# Nanobody substitutions against a Pseudomonas DUF1311 domain-containing protein

Target, the DUF1311 domain-containing protein: MKSVIAGSMLALSSQAMAGSECGQFISDVDIIECVTQESERADARLDDTFQSLLDELESQGQNNPHALEARELLIRAQNQWAAFRKTDCDAQFALDQGGSVRLPAYQFCMIDHAQQREQQLEGFID

Starting nanobody, numbered sequentially along its chain: QVQLVESGGGLVQAGGSLRLSCAASGYNFDILVAGWFRQAPGKEREGVAAMYWDHDITLYADSVKGRFTISRDKGKNTVYLQMDSLKPEDTATYYCAALVSRGGTGLRLQWGQGTQVTVSS

Modelled complex:
């Protein structure tokens, strides 16, 4: 079974689901709701981190025009990342339907990408 | 913001059928997952059916398998629940829910206000 591509280790074979309380139950519409709420929370944390980083770069731009250039490029990068995440998870979900993985692998893929991106952004200035 | 509006509820005799619709409207959104939930008086809300928007993959609660069919029309941003062979225990308020995004991020779980389904014996 192929691992979810999100995340630095990608060691979670069938089981981004196994790393979540929701992932202990499968094939139930209520499990889908639970994991969907996790994805909503993961994206909210990512957005908070992204906006904080943009604010910091804007502040640094008062004395460094390269910070403003970085800010503009980061906005474009985030848009490209969002499109990449969706396509990557669509591809992984299509592959998982032919293999041994279970729903809701799509939402776990989205969550893993969001968490990885959050970590990348937290390290951007430092 | 994205709004979900359910329709198609009503009173029906046991053994009959109803088709619920849930139209999503709003500014600059994509639907990723959509589903139907229900709540009878005095009971907790429970999941009925769900589907992935860009993958024609569905799942159902055991109590409705073989009787209910979830589907969607991408052009109308609408999800449907065809309910056949209805039983009195299917009586509930039915809610539409959808996971939506804007450009692949900003995931939000949106809910409709519900539509009543009453199945008489």
């Amino acid at each position: 079974m192929k691992s979810v591509i999100a995340g630095s280790m990608l060691a979670l074979s069938s089981q981004a689901m196994a790393g979540s309380e929701c992932g202990q139950f499968i094939s139930d519409v209520d499990i889908i709701e639970c994991v969907t709420q996790e994805s909503e929370r993961a994206d909210a944390r990512l957005d908070d981190t992204f906006q904080s980083l943009l604010d910091e770069l804007e502040s640094q731009g008062q004395n460094n025009p390269h910070a403003l250039e970085a800010r503009e490029l980061l906005i474009r990068a985030q848009n490209q990342w969002a499109a990449f995440r969706k396509t990557d998870c669509d591809a992984q979900f299509a592959l998982d339907q032919g293999g041994s993985v279970r729903l809701p692998a799509y939402q776990f893929c989205m969550i893993d990408h969001a968490q990885q991106r959050e970590q990348q952004l937290e390290g951007f200035i430092d | 913001q994205v709004q979900l509006v359910e329709s198609g509820g009503g009173l029906v005799q046991a053994g009959g059928s109803l088709r619920l619709s849930c139209a999503a409207s709003g500014y600059n959104f994509d639907i990723l997952v959509a589903g139907w939930f229900r709540q009878a008086p005095g009971k907790e809300r429970e999941g009925v059916a769900a589907m992935y928007w860009d993958h024609d993959i569905t799942l159902y609660a055991d109590s409705v398998k073989g009787r209910f069919t979830i589907s969607r029309d991408k052009g109308k941003n609408t999800v449907y629940l065809q309910m056949d062979s209805l039983k009195p225990e299917d009586t509930a308020t039915y809610y539409c829910a959808a996971l939506v995004s804007r450009g692949g991020t900003g995931l939000r779980l949106q809910w409709g206000q519900g539509t009543q389904v009453t199945v008489s014996s």

Nothing here is measured in a lab: every structure and outcome is a computed prediction.

## D54K

Asp54 in CDR2 forms a salt bridge with target Lys86 but also lies near the like-charged target Asp90. D54K is expected to weaken binding greatly, and no reliable complex emerges. A lysine facing Lys86 probably turns attraction into repulsion. The starting sequence remains the template.

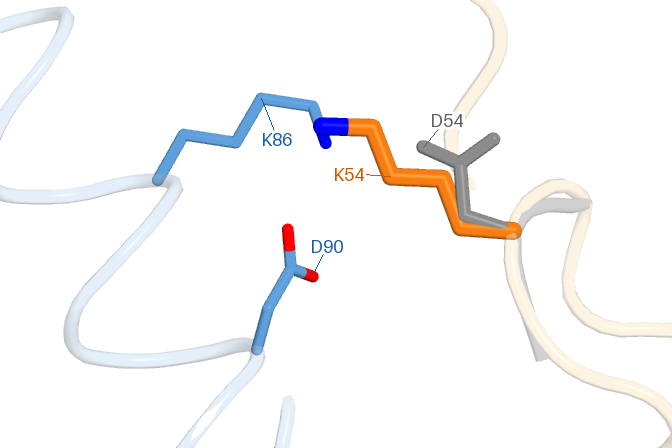
D54K overlaid on the earlier pose near target Lys86 and Asp90, with the old side chain gray, the new one orange and target residues blue. Dashes in these pictures mark polar contacts in a single prediction; some don't hold up in repeat predictions, and the text doesn't count them.

## I57V/T105S

Ile57 in CDR2 rests against target Phe93, Gln97 and Leu103, while Thr105 in CDR3 only grazes target Asp43, Ala82 and Arg85. The predicted consequence of I57V/T105S is stronger binding, and this design becomes the template.

Val57 keeps Phe93 and Gln97 but releases Leu103, and Ser105 stays peripheral. The contacts do not explain the gain, and neither substitution can be credited alone.

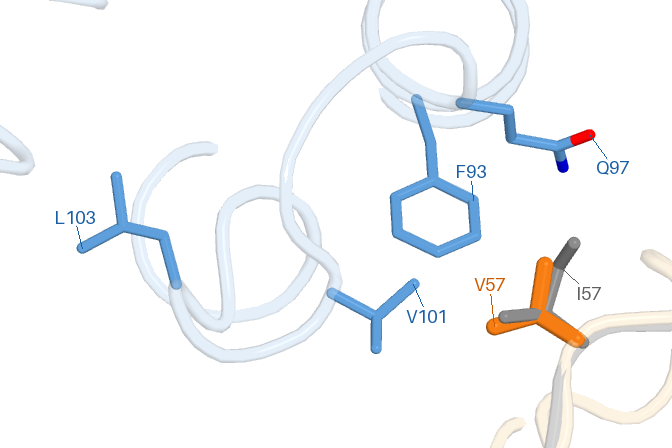
I57V beside target Phe93, Gln97 and Leu103.

## Y52L/D54E

In CDR2, Tyr52 lies against target Ile32, Phe93, Tyr106 and Gln107, hydrogen-bonding to the last, and Asp54 pairs with target Lys86. The Y52L/D54E variant is modelled to bind less tightly than the template and is set aside.

Leu52 contacts target Phe93, Leu103 and Tyr106 but cannot hydrogen-bond to Gln107. Glu54 loses the salt bridge despite keeping its charge, and the binder's His55 loses its hydrogen bond to target Asp90. These polar losses probably outweigh the new packing.

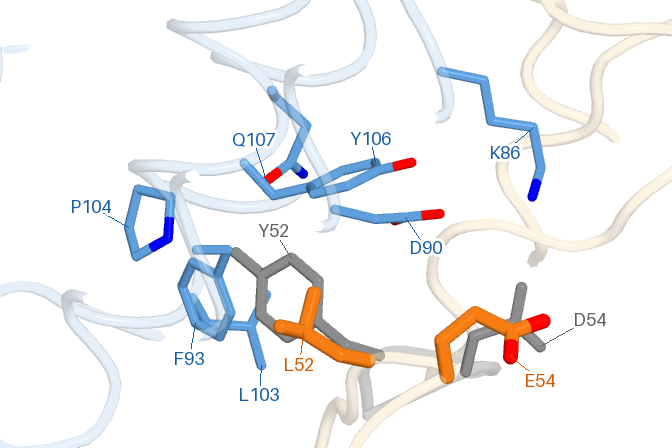
Y52L/D54E among target Lys86, Asp90, Phe93, Tyr106 and Gln107.

## G103N

Gly103 in CDR3 makes only glancing contact with target Ala82 and Ala83. Predicted affinity after G103N is improved, so the substitution joins the template.

Asn103 forms a backbone-to-backbone hydrogen bond with target Ala83. Asparagine is less flexible than glycine and may settle the loop against this helix.

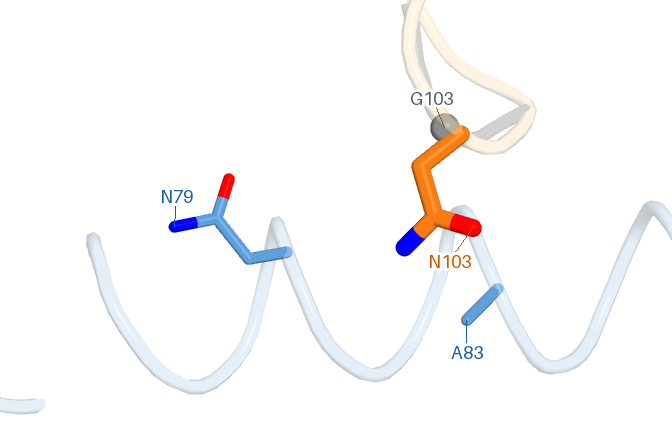
G103N near target Asn79 and Ala83.

## L107Y

Leu107 in CDR3 nestles against target Ser39, Asp43 and Met110, and its backbone hydrogen-bonds to Asp43. L107Y is expected to weaken binding sharply and is dropped.

Tyr107 keeps the Asp43 and Met110 contacts but loses Ser39, and contacts shift as far away as CDR1 and CDR2. The site seems to suit leucine's branched shape better than a long, flat ring.

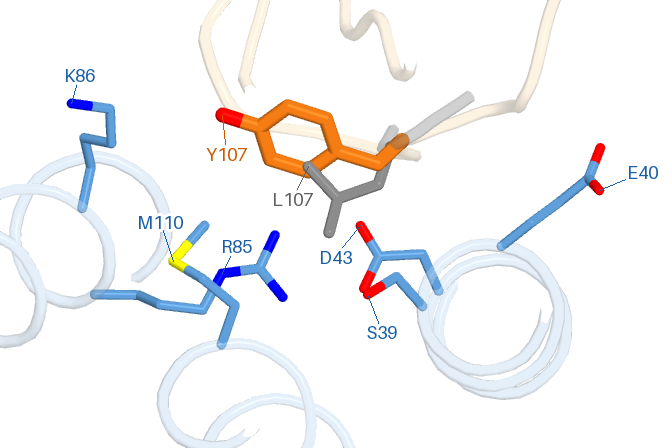
L107Y beside target Ser39, Asp43 and Met110.

## L99I/G106S

In CDR3, Leu99 leans on target Thr36, and the Gly106 backbone hydrogen-bonds to target Asp43. The computed consequence of L99I/G106S is much weaker binding, so the template stands.

The model finds no dependable pose. Branching closer to the backbone at 99 or adding a side chain at 106 could distort the loop, but the two effects cannot be separated.

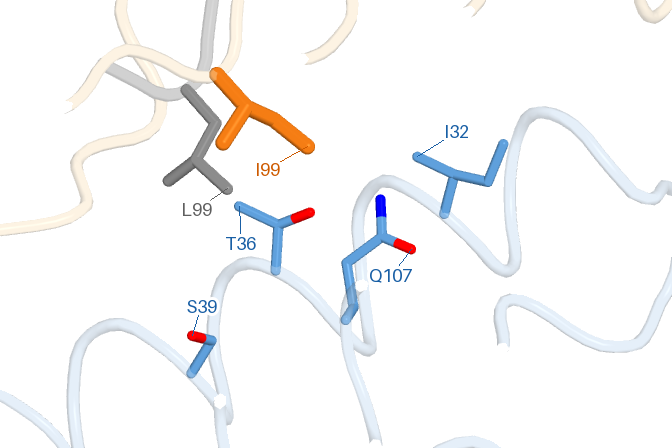
L99I near target Ile32, Thr36 and Gln107.

## D30R/L109I

The binder's Asp30, in CDR1, touches target Lys86. Leu109 in CDR3 contacts target Thr36 and makes a backbone hydrogen bond to target Glu40. The D30R/L109I variant is predicted to bind far less tightly than the template and is discarded.

Its placement is too uncertain to read contacts from. Arginine near Lys86 may be repelled, although isoleucine could also disturb CDR3.

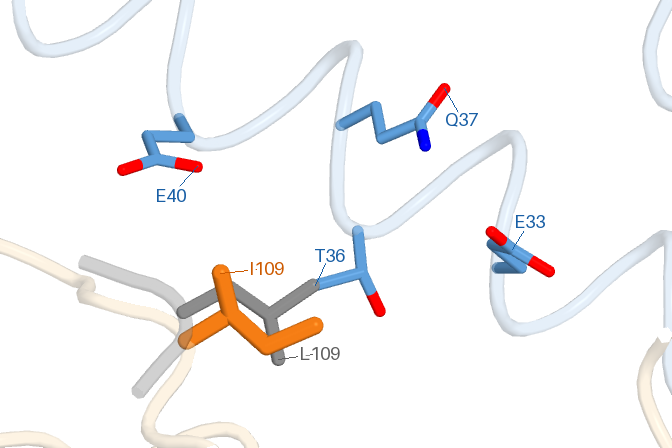
L109I near target Thr36 and Glu40.

## S105G/R108G

Both CDR3 residues are marginal contacts: Ser105 brushes target Asp43, Ala82 and Arg85, and Arg108 brushes target Glu40. Modelled affinity after S105G/R108G is greatly reduced, and neither substitution is kept.

The new glycines remain marginal, but two neighboring backbone hydrogen bonds disappear, from Gly104 to target Arg85 and from Gly106 to target Asp43. Extra glycines probably loosen the loop, suggesting that a residue can matter while hardly touching the target.

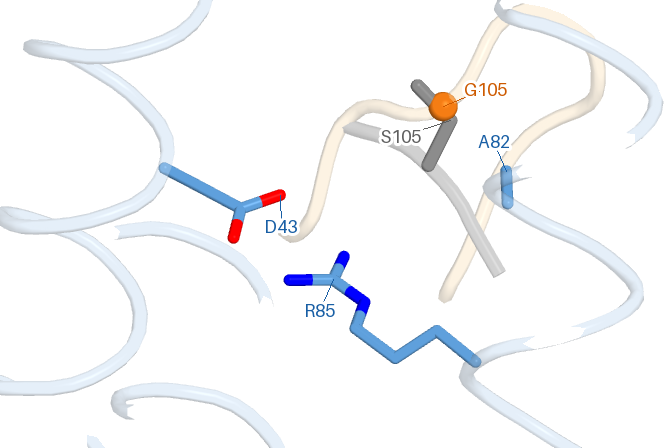
S105G near target Asp43, Ala82 and Arg85.

## G104Y

Gly104 in CDR3 hydrogen-bonds through its backbone to target Arg85. G104Y is expected to weaken binding and is not carried forward.

Tyr104 retains that bond and reaches target Lys86. Meanwhile, the binder's Asp30 loses Lys86 and its Leu32 loses target Tyr106, so the added contact may come at CDR1's expense.

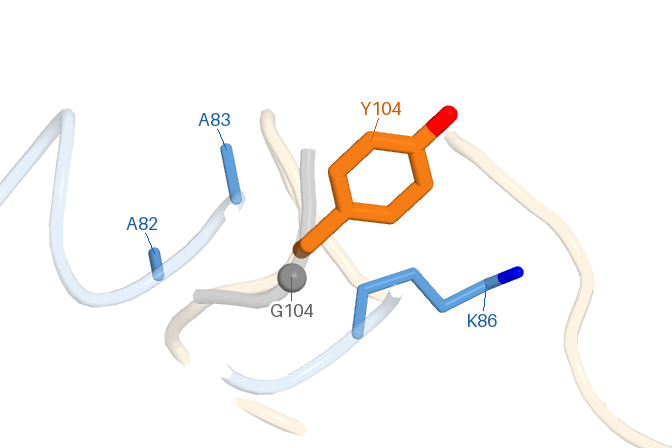
G104Y beside target Ala82, Ala83 and Lys86.

## L32F

Leu32 in CDR1 sits against target Lys86 and Tyr106. The predicted consequence of L32F is severely weakened binding, leaving the template unchanged.

No convincing complex forms in the model. A rigid phenyl ring may not fit the space that leucine fills between these residues.

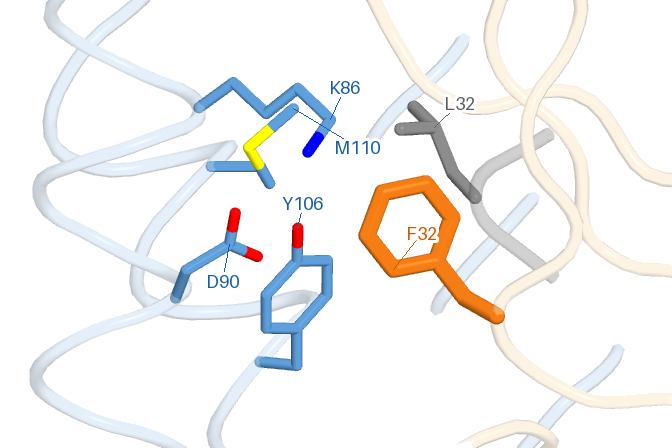
L32F near target Lys86, Tyr106 and Met110.

## A50I/Y52Q/L99F

Ala50 in CDR2 scarcely reaches target Val29, Tyr52 makes its packing contacts and hydrogen bond to target Gln107, and Leu99 meets target Thr36. The A50I/Y52Q/L99F variant is computed to bind much less tightly than the template and is dropped.

The nanobody shifts position. Ile50 now meets target Phe93, Val101 and Leu103, Gln52 hydrogen-bonds to target Asp90, and Phe99 meets target Gln107. Framework Phe37 and Arg45 both lose target Glu33, breaking a salt bridge. The new contacts apparently cannot make up for the original fit.

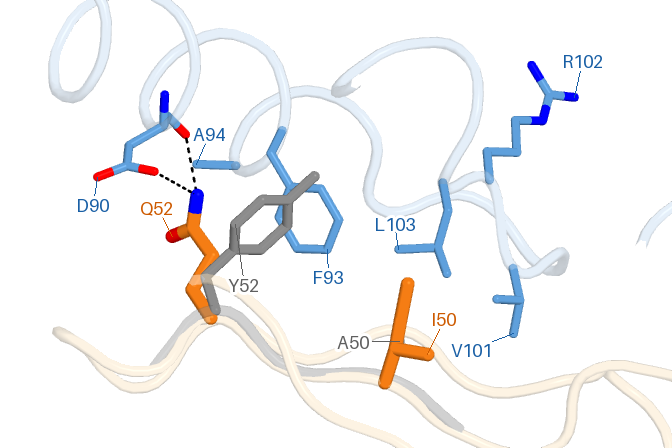
Y52Q and A50I near target Asp90, Phe93 and Leu103, with the earlier binder overlaid on the new pose.

## Y52F/L99F/L107M

Tyr52 hydrogen-bonds to target Gln107, Leu99 contacts target Thr36, and Leu107 lies against target Ser39, Asp43 and Met110. Predicted affinity after Y52F/L99F/L107M falls steeply, so the template stays.

No trustworthy pose results. Phenylalanine lacks tyrosine's hydrogen-bonding hydroxyl, but either leucine replacement could also be responsible.

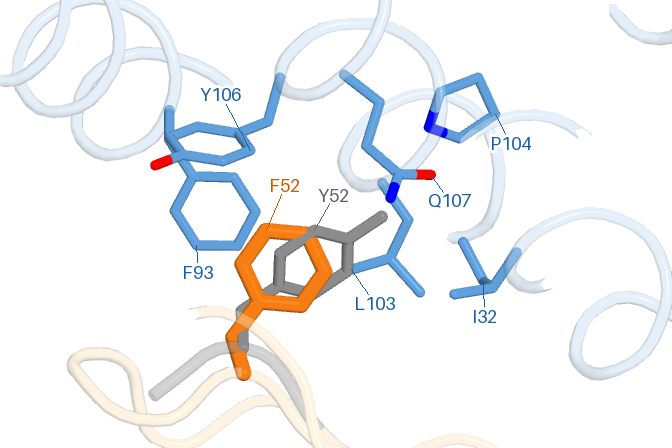
Y52F among target Phe93, Tyr106 and Gln107.

## L59F/R108F/L109V

Leu59 in CDR2 touches target Asp28, Arg108 grazes target Glu40, and Leu109 contacts target Thr36 and Glu40. L59F/R108F/L109V is expected to weaken binding greatly and is set aside.

Phe59 adds target Ile32, and Phe108 and Val109 both lie against Glu40. However, position 109 loses Thr36, framework Phe37 loses target Val29, and framework Trp111 loses target Glu33. The bulky rings may unseat the framework, and a positive charge also disappears from beside an acidic helix.

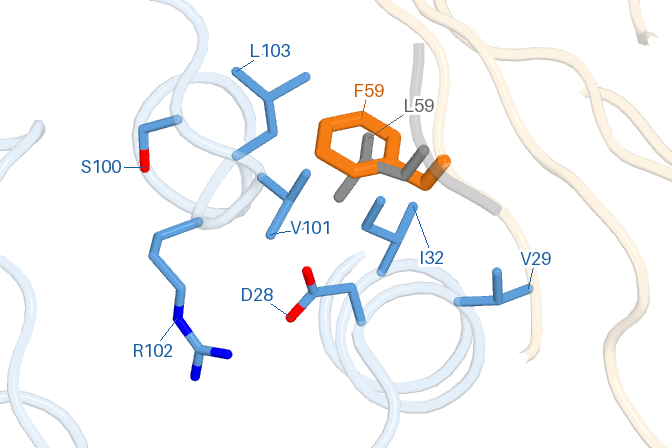
L59F near target Asp28, Val29 and Ile32.

## L32I/G104D

Leu32 spans target Lys86 and Tyr106, and the Gly104 backbone bonds to target Arg85. The modelled consequence of L32I/G104D is weaker binding, and the template is retained.

The binder's Ile32 keeps only Tyr106. Asp104 loses Arg85 and just skims target Asn79, while Gly106 loses its bond to target Asp43. Weaker anchoring of both CDR1 and CDR3 is a plausible cause.

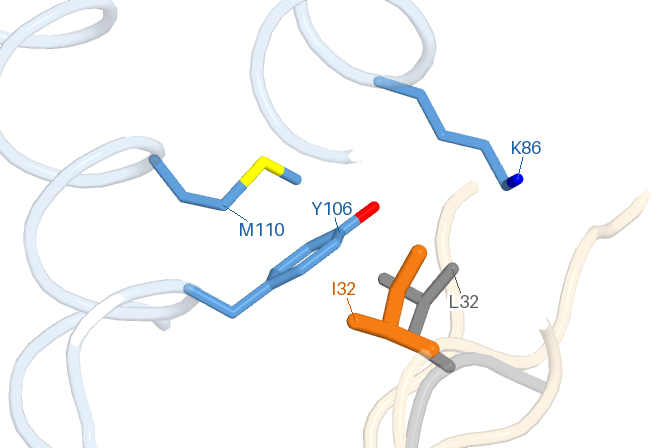
L32I near target Lys86, Tyr106 and Met110.

## L107K/L109I

Leu107 and Leu109 hold CDR3 against the target helix bearing Thr36, Ser39, Glu40 and Asp43. The L107K/L109I variant is predicted to bind far less tightly than the template and is discarded.

The model cannot place it reliably. Lysine might suit nearby target Asp43, but it would bring charge to a spot lined by target Met110. L109I, also present in D30R/L109I, could contribute too.

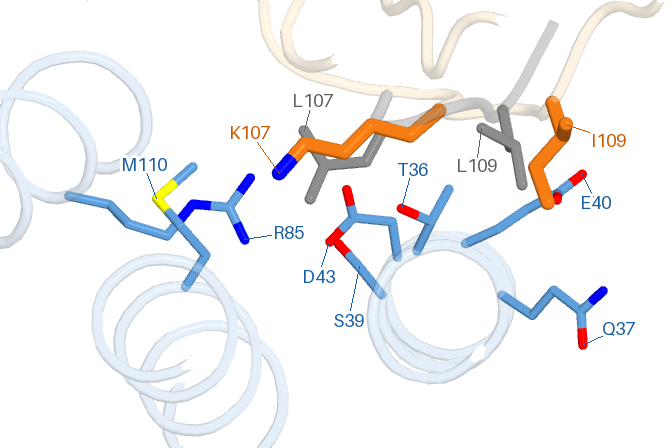
L107K/L109I near target Thr36, Glu40, Asp43 and Met110.

## V33I/L59V/R108K

Val33 in CDR1 lightly touches target Ile32 and Gln107, Leu59 rests on target Asp28, and Arg108 skims target Glu40. Computed affinity after V33I/L59V/R108K is improved, making this design the template.

Ile33 now packs against target Gln107, the smaller Val59 contacts target Asp28, Val29, Ile32 and Leu103, and Lys108 forms a salt bridge with Glu40. Each conservative substitution appears to refine the fit, though their individual shares are unknown.

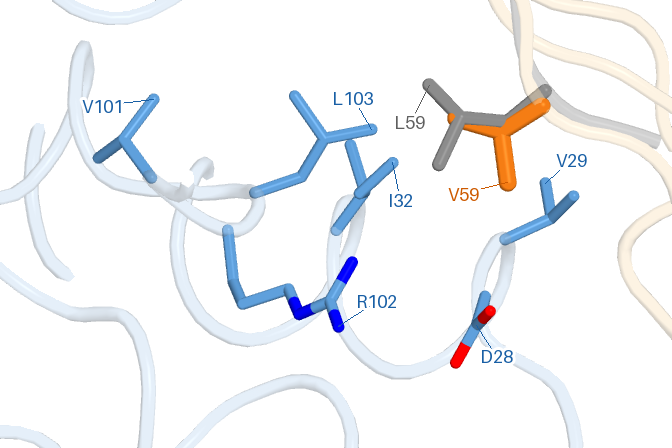
L59V among target Asp28, Val29, Ile32 and Leu103.

## G104W

Gly104 still offers its backbone hydrogen bond to target Arg85. G104W is expected to leave binding about as it is and is not adopted.

Trp104 keeps that bond and adds target Ala82 and Lys86, while Leu107 loses target Ser39. These changes may cancel. Since tryptophan is tolerated, albeit on a newer template, bulk alone is unlikely to explain the G104Y result.

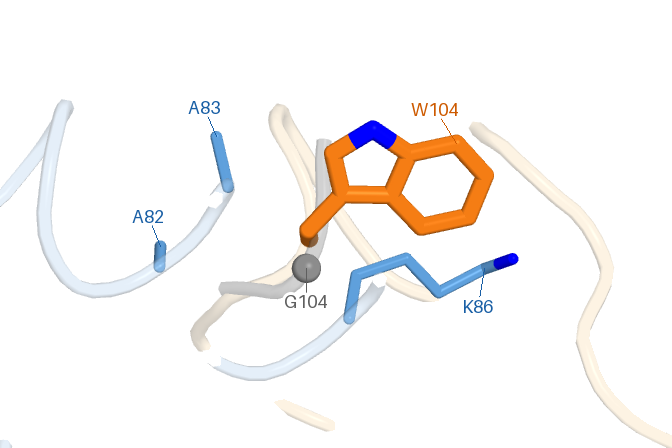
G104W beside target Ala82, Ala83 and Lys86.

## The resulting nanobody

The best design carries V33I/I57V/L59V/G103N/T105S/R108K. It has a confidently modelled interface and is predicted to bind far better than the starting nanobody.

Its sequence: QVQLVESGGGLVQAGGSLRLSCAASGYNFDILIAGWFRQAPGKEREGVAAMYWDHDVTVYADSVKGRFTISRDKGKNTVYLQMDSLKPEDTATYYCAALVSRNGSGLKLQWGQGTQVTVSS

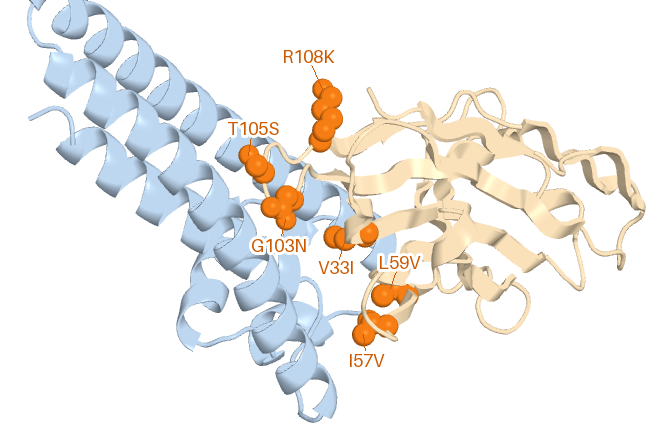
The final complex, with the target pale blue, the nanobody pale orange and the substituted side chains as orange spheres.

## What the target wants from a binder

Around target Lys86, the predictions favor a short acidic side chain at binder position 54, with Asp30 and Leu32 alongside. Tyr52 supplies a ring for target Phe93 and Tyr106 and a hydrogen bond to Gln107, while His55 bonds to target Asp90. Modest aliphatic residues, Ile33, Val57 and Val59, complete this face.

Along the target's acidic helix, they favor leucines at 99, 107 and 109, Lys108 opposite Glu40, and framework Phe37, Arg45 and Trp111 against Glu33. CDR3 does best with Asn103 beside target Ala83 and with the backbones of Gly104 and Gly106 bonded to target Arg85 and Asp43.

The predictions disfavor positive charge facing target Lys86 and aromatic rings at binder positions 32 and 107. On less direct evidence from combined substitutions, they also disfavor replacing Tyr52, adding glycines to CDR3, or gaining contacts at the cost of the framework's hold on the target.